Fitting a nanobody to the helices of an HxlR-type protein

A binding site built from helices poses a chemical problem: most backbone groups are already paired with one another, so a binder has to work largely with side chains. On this bacterial HTH hxlR-type domain-containing protein, the site mixed glycines, small hydroxyl-bearing residues and hydrophobic groups with charges of both signs. A binder had to cover the nonpolar surface without burying polar groups that lacked partners.

Target sequence: MSPSHIDLSRLPKPSESDCRTTREILDLVGDKWTLYVVGTLSGGSRRFNELKREIEGISQRMLTLTLRGLERDGLVTRTVFPSIPPRVDYALTELGRTLLEPVTALIAWADDNKPAIAQARRRFDEEPDPALVPFQGVIHQRR

Starting nanobody (VHH): QVQLQESGGGLVQPGGSLRLSCAASGTKVRTSIIGWYRQAPGKERELVASILTSGFLNYAESVEGRFTISRDNVKNTLYLQMNSLKPEDTAMYYCRDNIRESWGQGTQVTVSS

In silico complex, binder last:
């Protein structure tokens, strides 16, 4: 029986639903389209077509799915103005704005470490496969 | 505390060019989301251009192709190169740190003949 300096039985234990919820949130922030939408909305509300134009390469379907996920998680609000045709604006909620600091920190880390990661990848890819030992034949000069 | 100081505004004729600068302190242009906004008299402030932390650029439709946003991470400064200026570009121009929601004091751009 190992002694303990801290009684671990008194620490709160995460529930199974807490772990699943945390994983789902981490999956969300790992999606680049989520990061681009949140970053773009940090500058103010946008209509759908403005977001689609400003986020190069995003499809209409992907933008729709991303915005619906963000709205479902309470990170984005969708406001419908009764006009003809109806106008829809998207904006970050107060909760959604709290995501900006962790997201930009992660992007900055990735940017700062791109060269080191690239170097590590080159070293890994250049390492010989130990299962393939090339023949080292005798070199013959062709005359 | 974030401090943003704009400069480079002035009076130009239509078709002219100006380069605005935004010197930042208390925040880093490399690791934040910083952009240019403008406000014409009697109107709300509107986005002109922004640069995401990744370097991805956003432009308002009305300025695309004419304005170029850039940053100098060593000098910690944001720039806006404005070409082919039109009278409708007349406004007070502000830079903003979108994460900290901090504004500069603004620099006036007036385009008139």
């Amino acid at each position: 029986m190992s002694p303990s300096h801290i009684d671990l039985s008194r620490l709160p234990k995460p529930s199974e639903s807490d772990c699943r919820t945390t994983r789902e949130i981490l999956d969300l922030v790992g999606d680049k389209w989520t990061l681009y939408v949140v970053g773009t909305l940090s500058g103010g509300s946008r209509r759908f077509n403005e977001l689609k134009r400003e986020i190069e390469g995003i499809s209409q379907r992907m933008l729709t799915l991303t915005l619906r996920g963000l709205e479902r998680d309470g990170l984005v609000t969708r406001t419908v103005f009764p006009s003809i045709p109806p106008r829809v604006d998207y904006a970050l909620t107060e909760l959604g704005r709290t995501l900006l600091e962790p997201v930009t920190a992660l992007i900055a880390w990735a940017d700062d470490n791109k060269p080191a990661i690239a170097q590590a990848r080159r070293r890994f890819d250049e390492e010989p496969d130990p299962a393939l030992v090339p023949f080292q034949g005798v070199i013959h000069q062709r005359r | 505390q974030v401090q943003l100081q704009e400069s480079g505004g002035g009076l130009v004729q239509p078709g002219g060019s100006l380069r605005l600068s935004c010197a930042a302190s208390g925040t880093k242009v490399r690791t934040s989301i910083i952009g240019w906004y403008r406000q014409a008299p009697g109107k709300e402030r509107e986005l002109v251009a922004s640069i995401l932390t990744s370097g991805f650029l956003n432009y308002a439709e009305s300025v695309e192709g004419r304005f170029t946003i850039s940053r100098d991470n060593v000098k910690n400064t944001l720039y806006l190169q404005m070409n082919s200026l039109k009278p409708e570009d007349t406004a007070m121009y502000y830079c903003r740190d979108n994460i900290r929601e901090s504004w500069g004091q603004g620099t006036q751009v007036t385009v008139s003949s």

Residues are numbered sequentially along each chain, not by an antibody scheme. All structures and the effects of all changes were computed predictions, not measurements.

In the starting model, binder Ile33, Thr53 and Ile99 gathered around target Thr104, while binder Asn98 lay against target Ser42 and Gly43. Binder Arg30, Arg100 and Glu101 formed salt bridges with target Asp112, Glu101 and Arg97, respectively. Each variant was built on, and compared with, the best design so far, called the template.

1. N58Q+I99V was expected to help. In CDR2, Asn58 had only grazed target Thr40 and Glu54, whereas glutamine, one methylene longer, lay against Glu54 and hydrogen-bonded to it. In CDR3, the smaller Val99 kept contact with target Leu100 and Glu101 but gave up Thr104. The longer amide may have supplied the gain, although neither change was tested alone. This variant became the template.

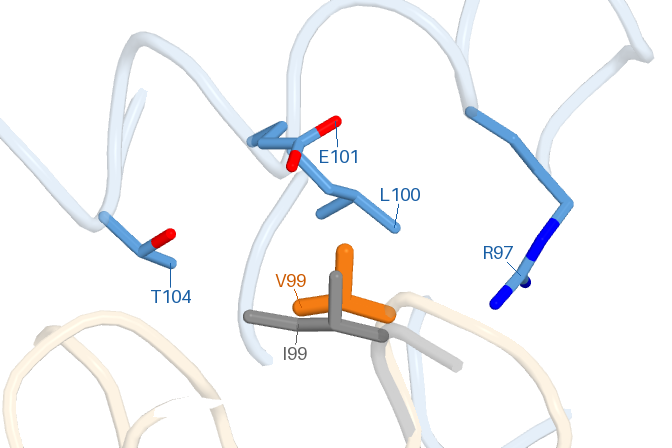
I99V is shown with the old side chain in gray, the new one in orange, and target Arg97, Leu100, Glu101 and Thr104 in blue. Only one of the repeated predictions is pictured each time, with dashes for its possible hydrogen bonds; the text goes by what most predictions agree on, which may be fewer bonds.

2. R30T+F56D was expected to hurt and was set aside. Arg30 in CDR1 had rested on target Ala108 and paired with Asp112, while Phe56 in CDR2 had skimmed target Glu54 and Glu56. The variant could not be placed reliably on the target. Losing a salt bridge and bringing a carboxylate toward acidic residues were both plausible costs.

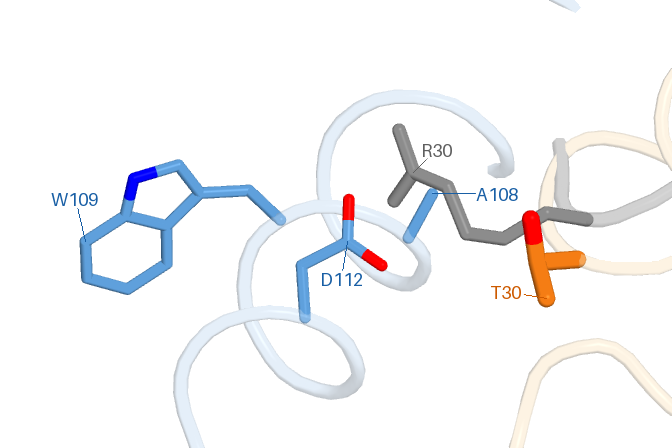
R30T is shown with target Ala108, Trp109 and Asp112.

3. The pair R30S+N98D was expected to hurt badly, so the template stayed. Serine could not reproduce the salt bridge from binder Arg30 to target Asp112. Aspartate put a charge in CDR3 where neutral Asn98 had touched target Ser42 and bonded through its backbone to target Arg97. With no trustworthy model of the complex, either change could have been responsible.

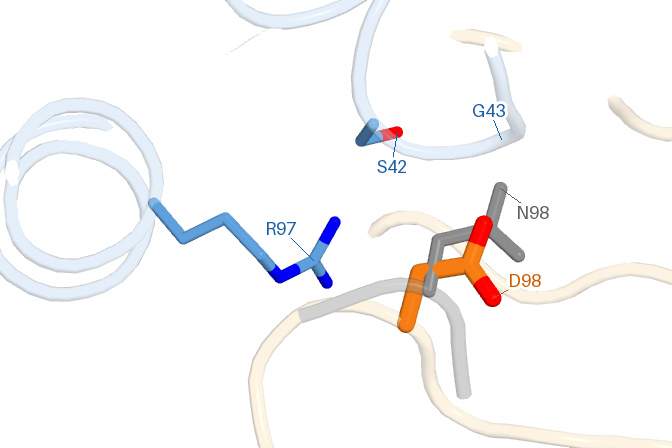
N98D is shown with target Ser42, Gly43 and Arg97.

4. On its own, N98Y was expected to hurt greatly and was discarded. The contacts of binder Asn98 with target Ser42 and Arg97 gave way to an uncertain binding arrangement. A bulky, rigid ring probably did not fit so close to the target helix.

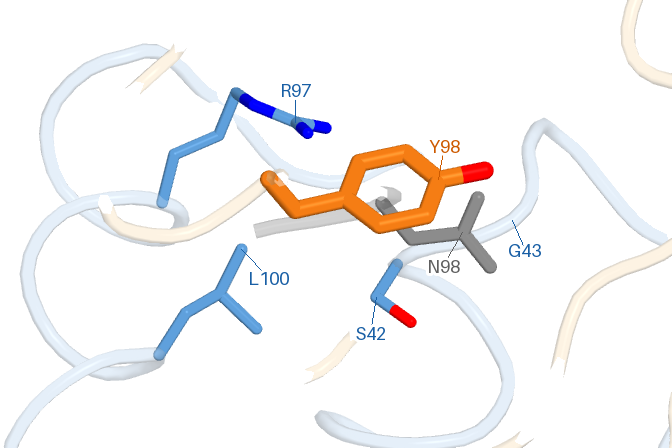
N98Y appears beside target Ser42, Gly43, Arg97 and Leu100.

5. Together, L52S+N98H were expected to hurt, and neither was kept. Leu52 in CDR2 had lightly touched target Thr40 and Glu54, and binder Asn98 had sat against target Ser42. The new contacts could not be read with confidence. Serine offered less nonpolar surface and histidine introduced a ring, but their effects could not be separated.

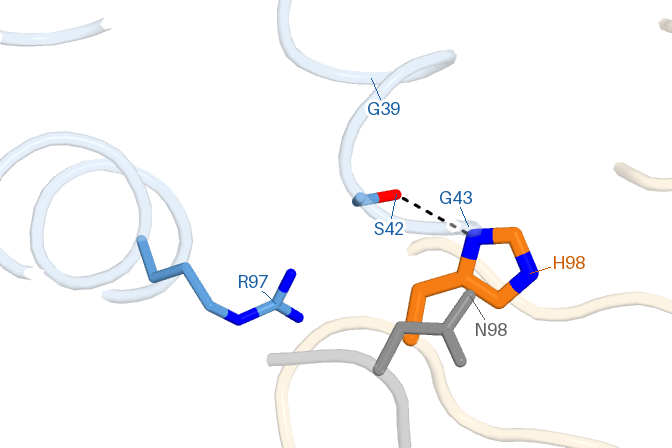
N98H is shown with target Gly39, Ser42, Gly43 and Arg97.

6. S32L was expected to make little difference and was not carried forward. Ser32 in CDR1 had just brushed target Thr104, and leucine found no lasting contact. The added hydrophobic surface apparently had nothing on the target to cover.

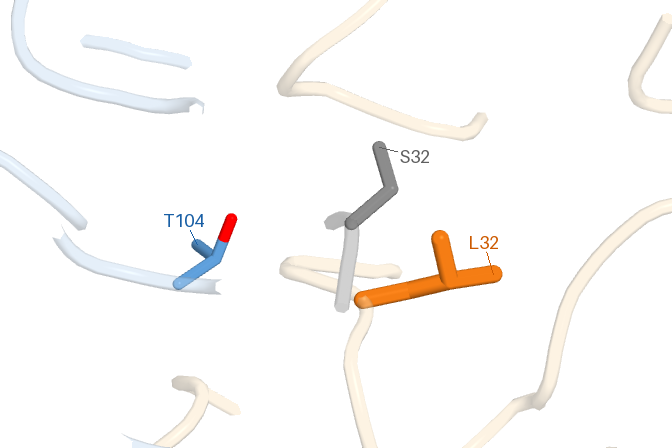
S32L is shown near target Thr104.

7. The change Q58Y was expected to hurt, and glutamine stayed. Binder Gln58 had lain along target Glu54 and hydrogen-bonded to it, but no dependable placement emerged with tyrosine. Tyrosine can also donate a hydrogen bond, though its stiff ring may have held the donor in an unsuitable place.

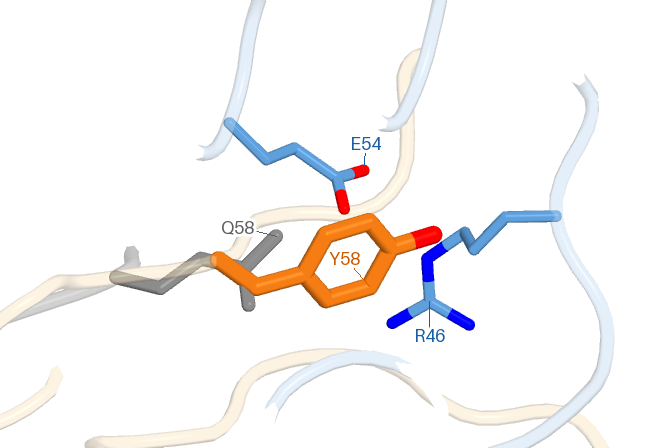
Q58Y is shown with target Arg46 and Glu54.

8. N98Q was expected to help, and it gave the new template. Binder Gln98 retained the backbone bond to target Arg97 and the contact with Ser42, while adding a hydrogen bond to Ser42 and contact with Gly43. Elsewhere, binder Leu52 settled against target Thr40, binder Gln58 bonded to that threonine's backbone, and binder Phe56 met target Glu54. Binder Arg96 lost its bond to the backbone of target Ser42. A neutral, flexible amide with extra reach seemed to suit a spot where variants carrying a charge or a ring had fared poorly.

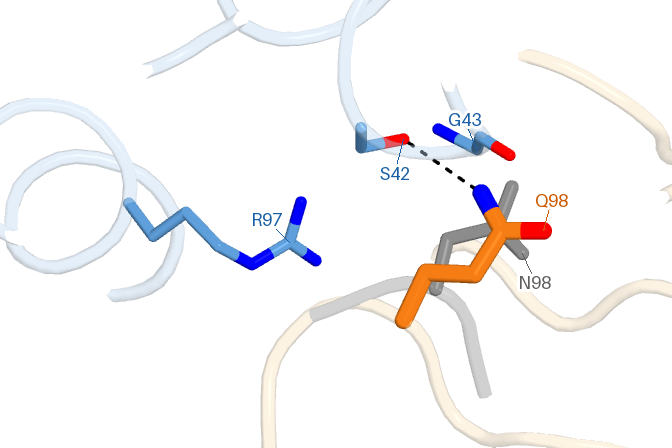
N98Q appears with target Ser42, Gly43 and Arg97.

9. F56V was expected neither to help nor to hurt, leaving the template unchanged. Binder Phe56 had leaned on target Arg53 and Glu54, whereas valine made no persistent contact. Its neighbours rearranged: binder Leu52 moved from target Thr40 to Gly39, and the backbone of binder Tyr59 bonded to target Arg53. Binder Gln58 traded its bonds to target Glu54 and the Thr40 backbone for one to the Thr40 side chain. These adjustments may have offset the missing ring.

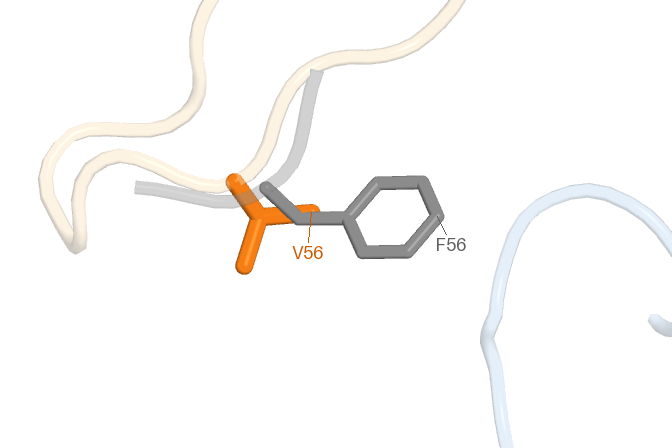
F56V is shown with the old binder laid onto the new pose and no target residue close enough to draw.

10. Q58Y, now made on the template containing Gln98, was expected to hurt severely and was rejected. Binder Tyr58 still touched target Glu54, but the glutamine's hydrogen bonds to Glu54 and the target Thr40 backbone were gone. This suggested that the position needed well-placed polar atoms as well as surface contact.

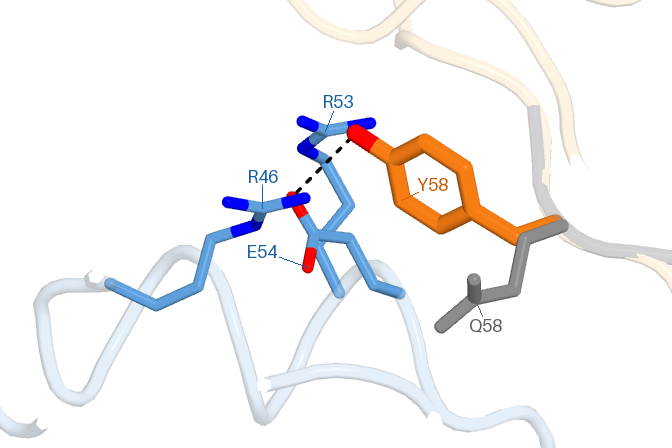
Q58Y is shown with target Arg46, Arg53 and Glu54, the old binder laid onto the new pose.

11. The combination F56G+R100N was expected to hurt and was dropped. Binder Phe56 had covered target Arg53 and Glu54, and Arg100 in CDR3 had paired with target Glu101. Neither replacement held a contact, although binder Arg30 gained a salt bridge to target Asp111. The cost could have come from the lost charge pair, from glycine loosening CDR2, or from both.

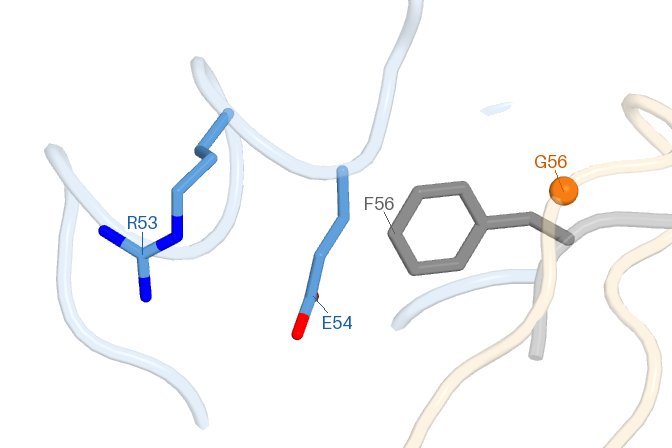
F56G is shown with target Arg53 and Glu54.

12. I33L was expected to hurt, so isoleucine remained. Ile33 in CDR1 had spanned target Gly39 and Thr104, whereas leucine reached only Thr104. A new salt bridge from binder Arg30 to target Asp111 evidently did not compensate. Because these side chains are isomers, the likely issue was shape: isoleucine branches nearer the backbone, which may have fitted the shallow surface at the glycine.

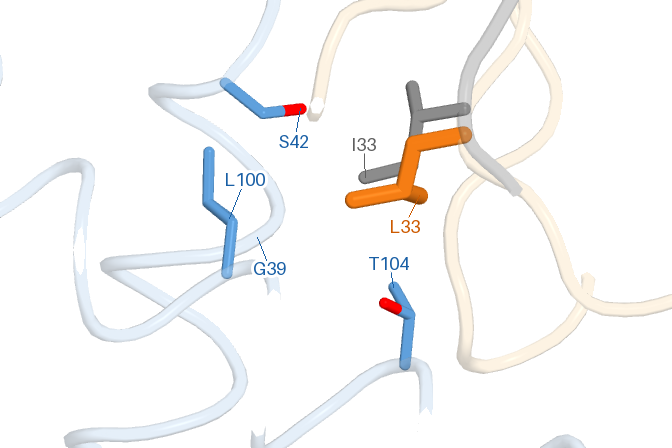
I33L appears among target Gly39, Ser42, Leu100 and Thr104.

13. Introducing R100H was expected to hurt, and the template was retained. The salt bridge from binder Arg100 to target Glu101 dwindled to a glancing contact. Binder Gln58 and Gln98 also lost their close fit against target Glu54 and Gly43, respectively. Histidine is shorter than arginine and mostly uncharged at neutral pH, which probably made it a poor partner for the carboxylate.

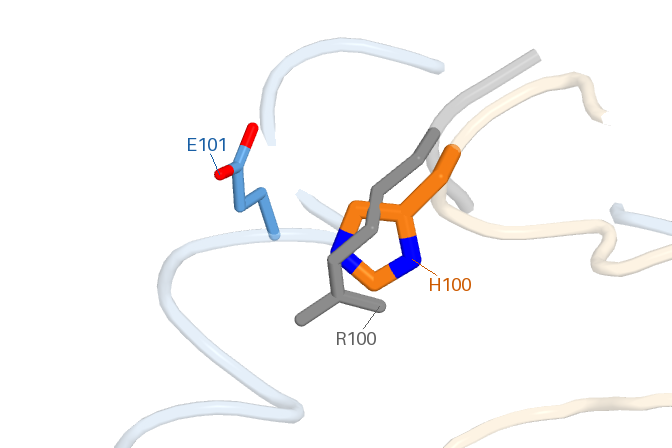
R100H is shown with target Glu101.

14. L52E was expected to hurt a great deal and was not kept. Binder Leu52 had nestled against target Thr40, while glutamate scarcely reached Gly39 and Thr40. Binder Gln58 lost its bond to the Thr40 backbone, and binder Val99 lost a contact with target Thr104 that it had made in this template. A carboxylate is costly to strip of water, and this patch apparently offered nothing in return.

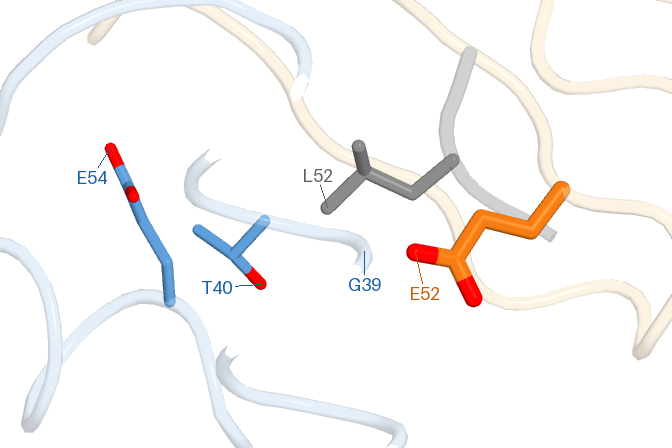
L52E is shown with target Gly39, Thr40 and Glu54.

15. R96Y+V99A, both in CDR3, were expected to hurt markedly and were discarded. Binder Val99 had fitted against target Leu100, Glu101 and Thr104, while binder Arg96 had sat near the like charge of target Arg97. The variant's orientation was too uncertain to interpret. Alanine may have left a gap, tyrosine may have disturbed the loop, or both.

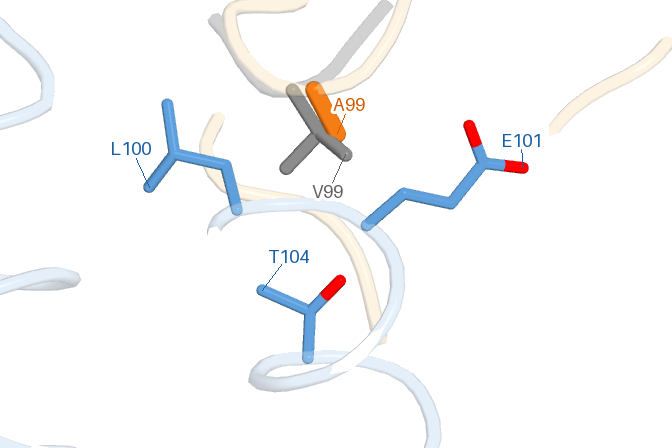
V99A is shown with target Leu100, Glu101 and Thr104, the variant laid onto the earlier design's pose.

16. T31E+I33T was expected to hurt substantially, and the template stood. In CDR1, Thr31 had touched target Ala108, and Ile33 had bridged target Gly39 and Thr104. No convincing complex was predicted. Glutamate might have been repelled by nearby target Asp112, while threonine made a hydrophobic contact residue smaller and more polar.

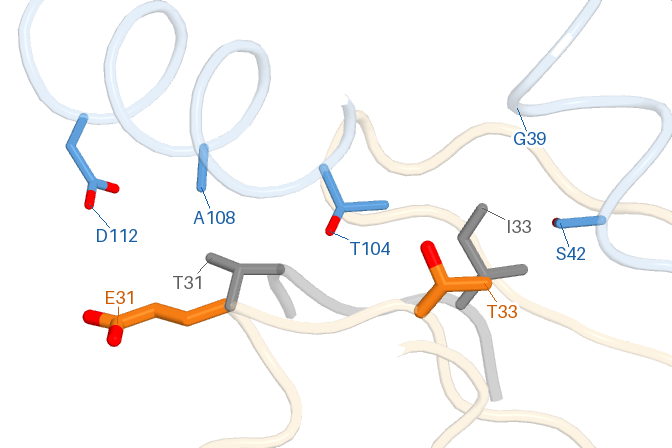
T31E+I33T is shown with target Gly39, Ser42, Thr104, Ala108 and Asp112.

17. By itself, R96A was expected to hurt sharply, so arginine stayed. Removing binder Arg96 should have relieved any repulsion from target Arg97, yet the nanobody no longer had a well-defined position. The template's contacts did not explain this result. Arg96 may have supported the shape of CDR3, which would also fit the outcome with tyrosine there.

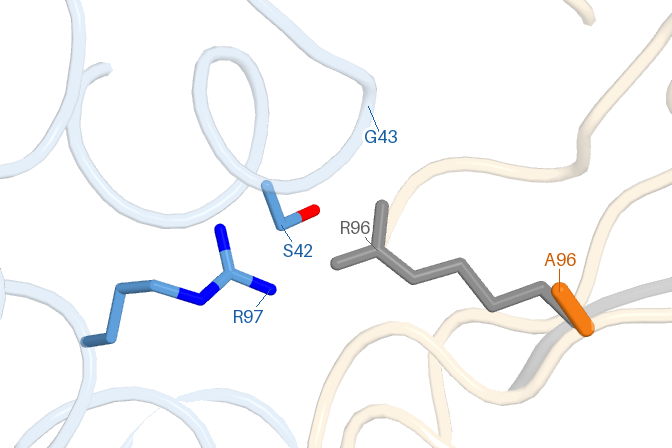
R96A appears with target Ser42, Gly43 and Arg97.

18. I34M was expected to help and was adopted. Neither isoleucine nor methionine at this CDR1 position kept contact with the target, and the differences appeared in CDR2. Binder Leu52 shifted from target Thr40 to Tyr36 and Gly39, binder Phe56 moved from target Glu54 to Tyr36, and binder Gln58 released the target Thr40 backbone. Methionine may have altered the nanobody's internal packing, bringing hydrophobic side chains onto the target's tyrosine.

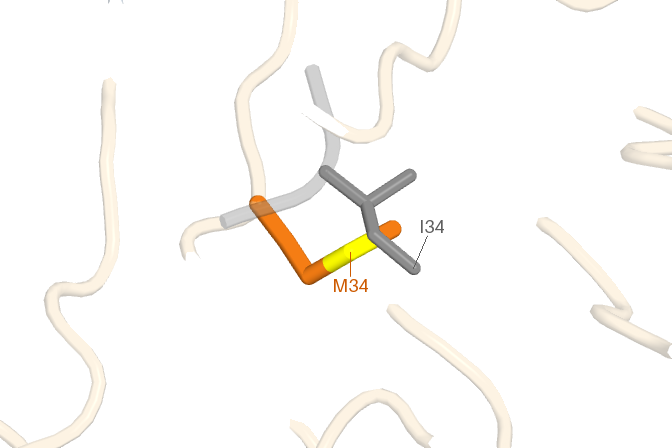
I34M is shown with no target residue near enough to draw.

The best design overall was variant 18, which carried I34M+N58Q+N98Q+I99V. Together these changes were expected to help greatly relative to the start, and the interface was predicted with confidence.

Final sequence: QVQLQESGGGLVQPGGSLRLSCAASGTKVRTSIMGWYRQAPGKERELVASILTSGFLQYAESVEGRFTISRDNVKNTLYLQMNSLKPEDTAMYYCRDQVRESWGQGTQVTVSS

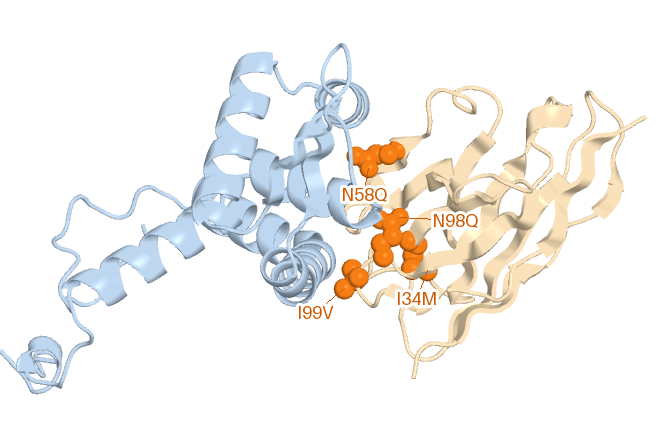
The whole final complex is shown with the target in pale blue, the binder in pale orange, and the side chains that differ from the start as orange spheres.

For this target, the predictions favored flexible, neutral amides at binder positions 58 and 98. In the final model, Gln58 hydrogen-bonded to target Thr40 and the Glu54 backbone, while Gln98 bonded to target Ser42 and, through its own backbone, to target Arg97. They also favored aliphatic side chains of suitable shape: binder Ile33 across target Gly39 and Thr104, binder Leu52 on target Tyr36 and Gly39, and binder Val99 on target Leu100 and Glu101. Methionine was preferred at binder position 34, apparently for an indirect effect.

Among the charges, the predictions favored binder Arg100 opposite target Glu101, and binder Arg96 despite its positive neighbour. Binder Arg30 kept its pairing with target Asp112, though its contribution was never isolated. Binder positions 32 and 56 tolerated leucine and valine, respectively, on the templates tested. The predictions argued against tyrosine at binder position 58 or 98, an acid at 52, leucine at 33, and replacing the arginine at 96 or 100.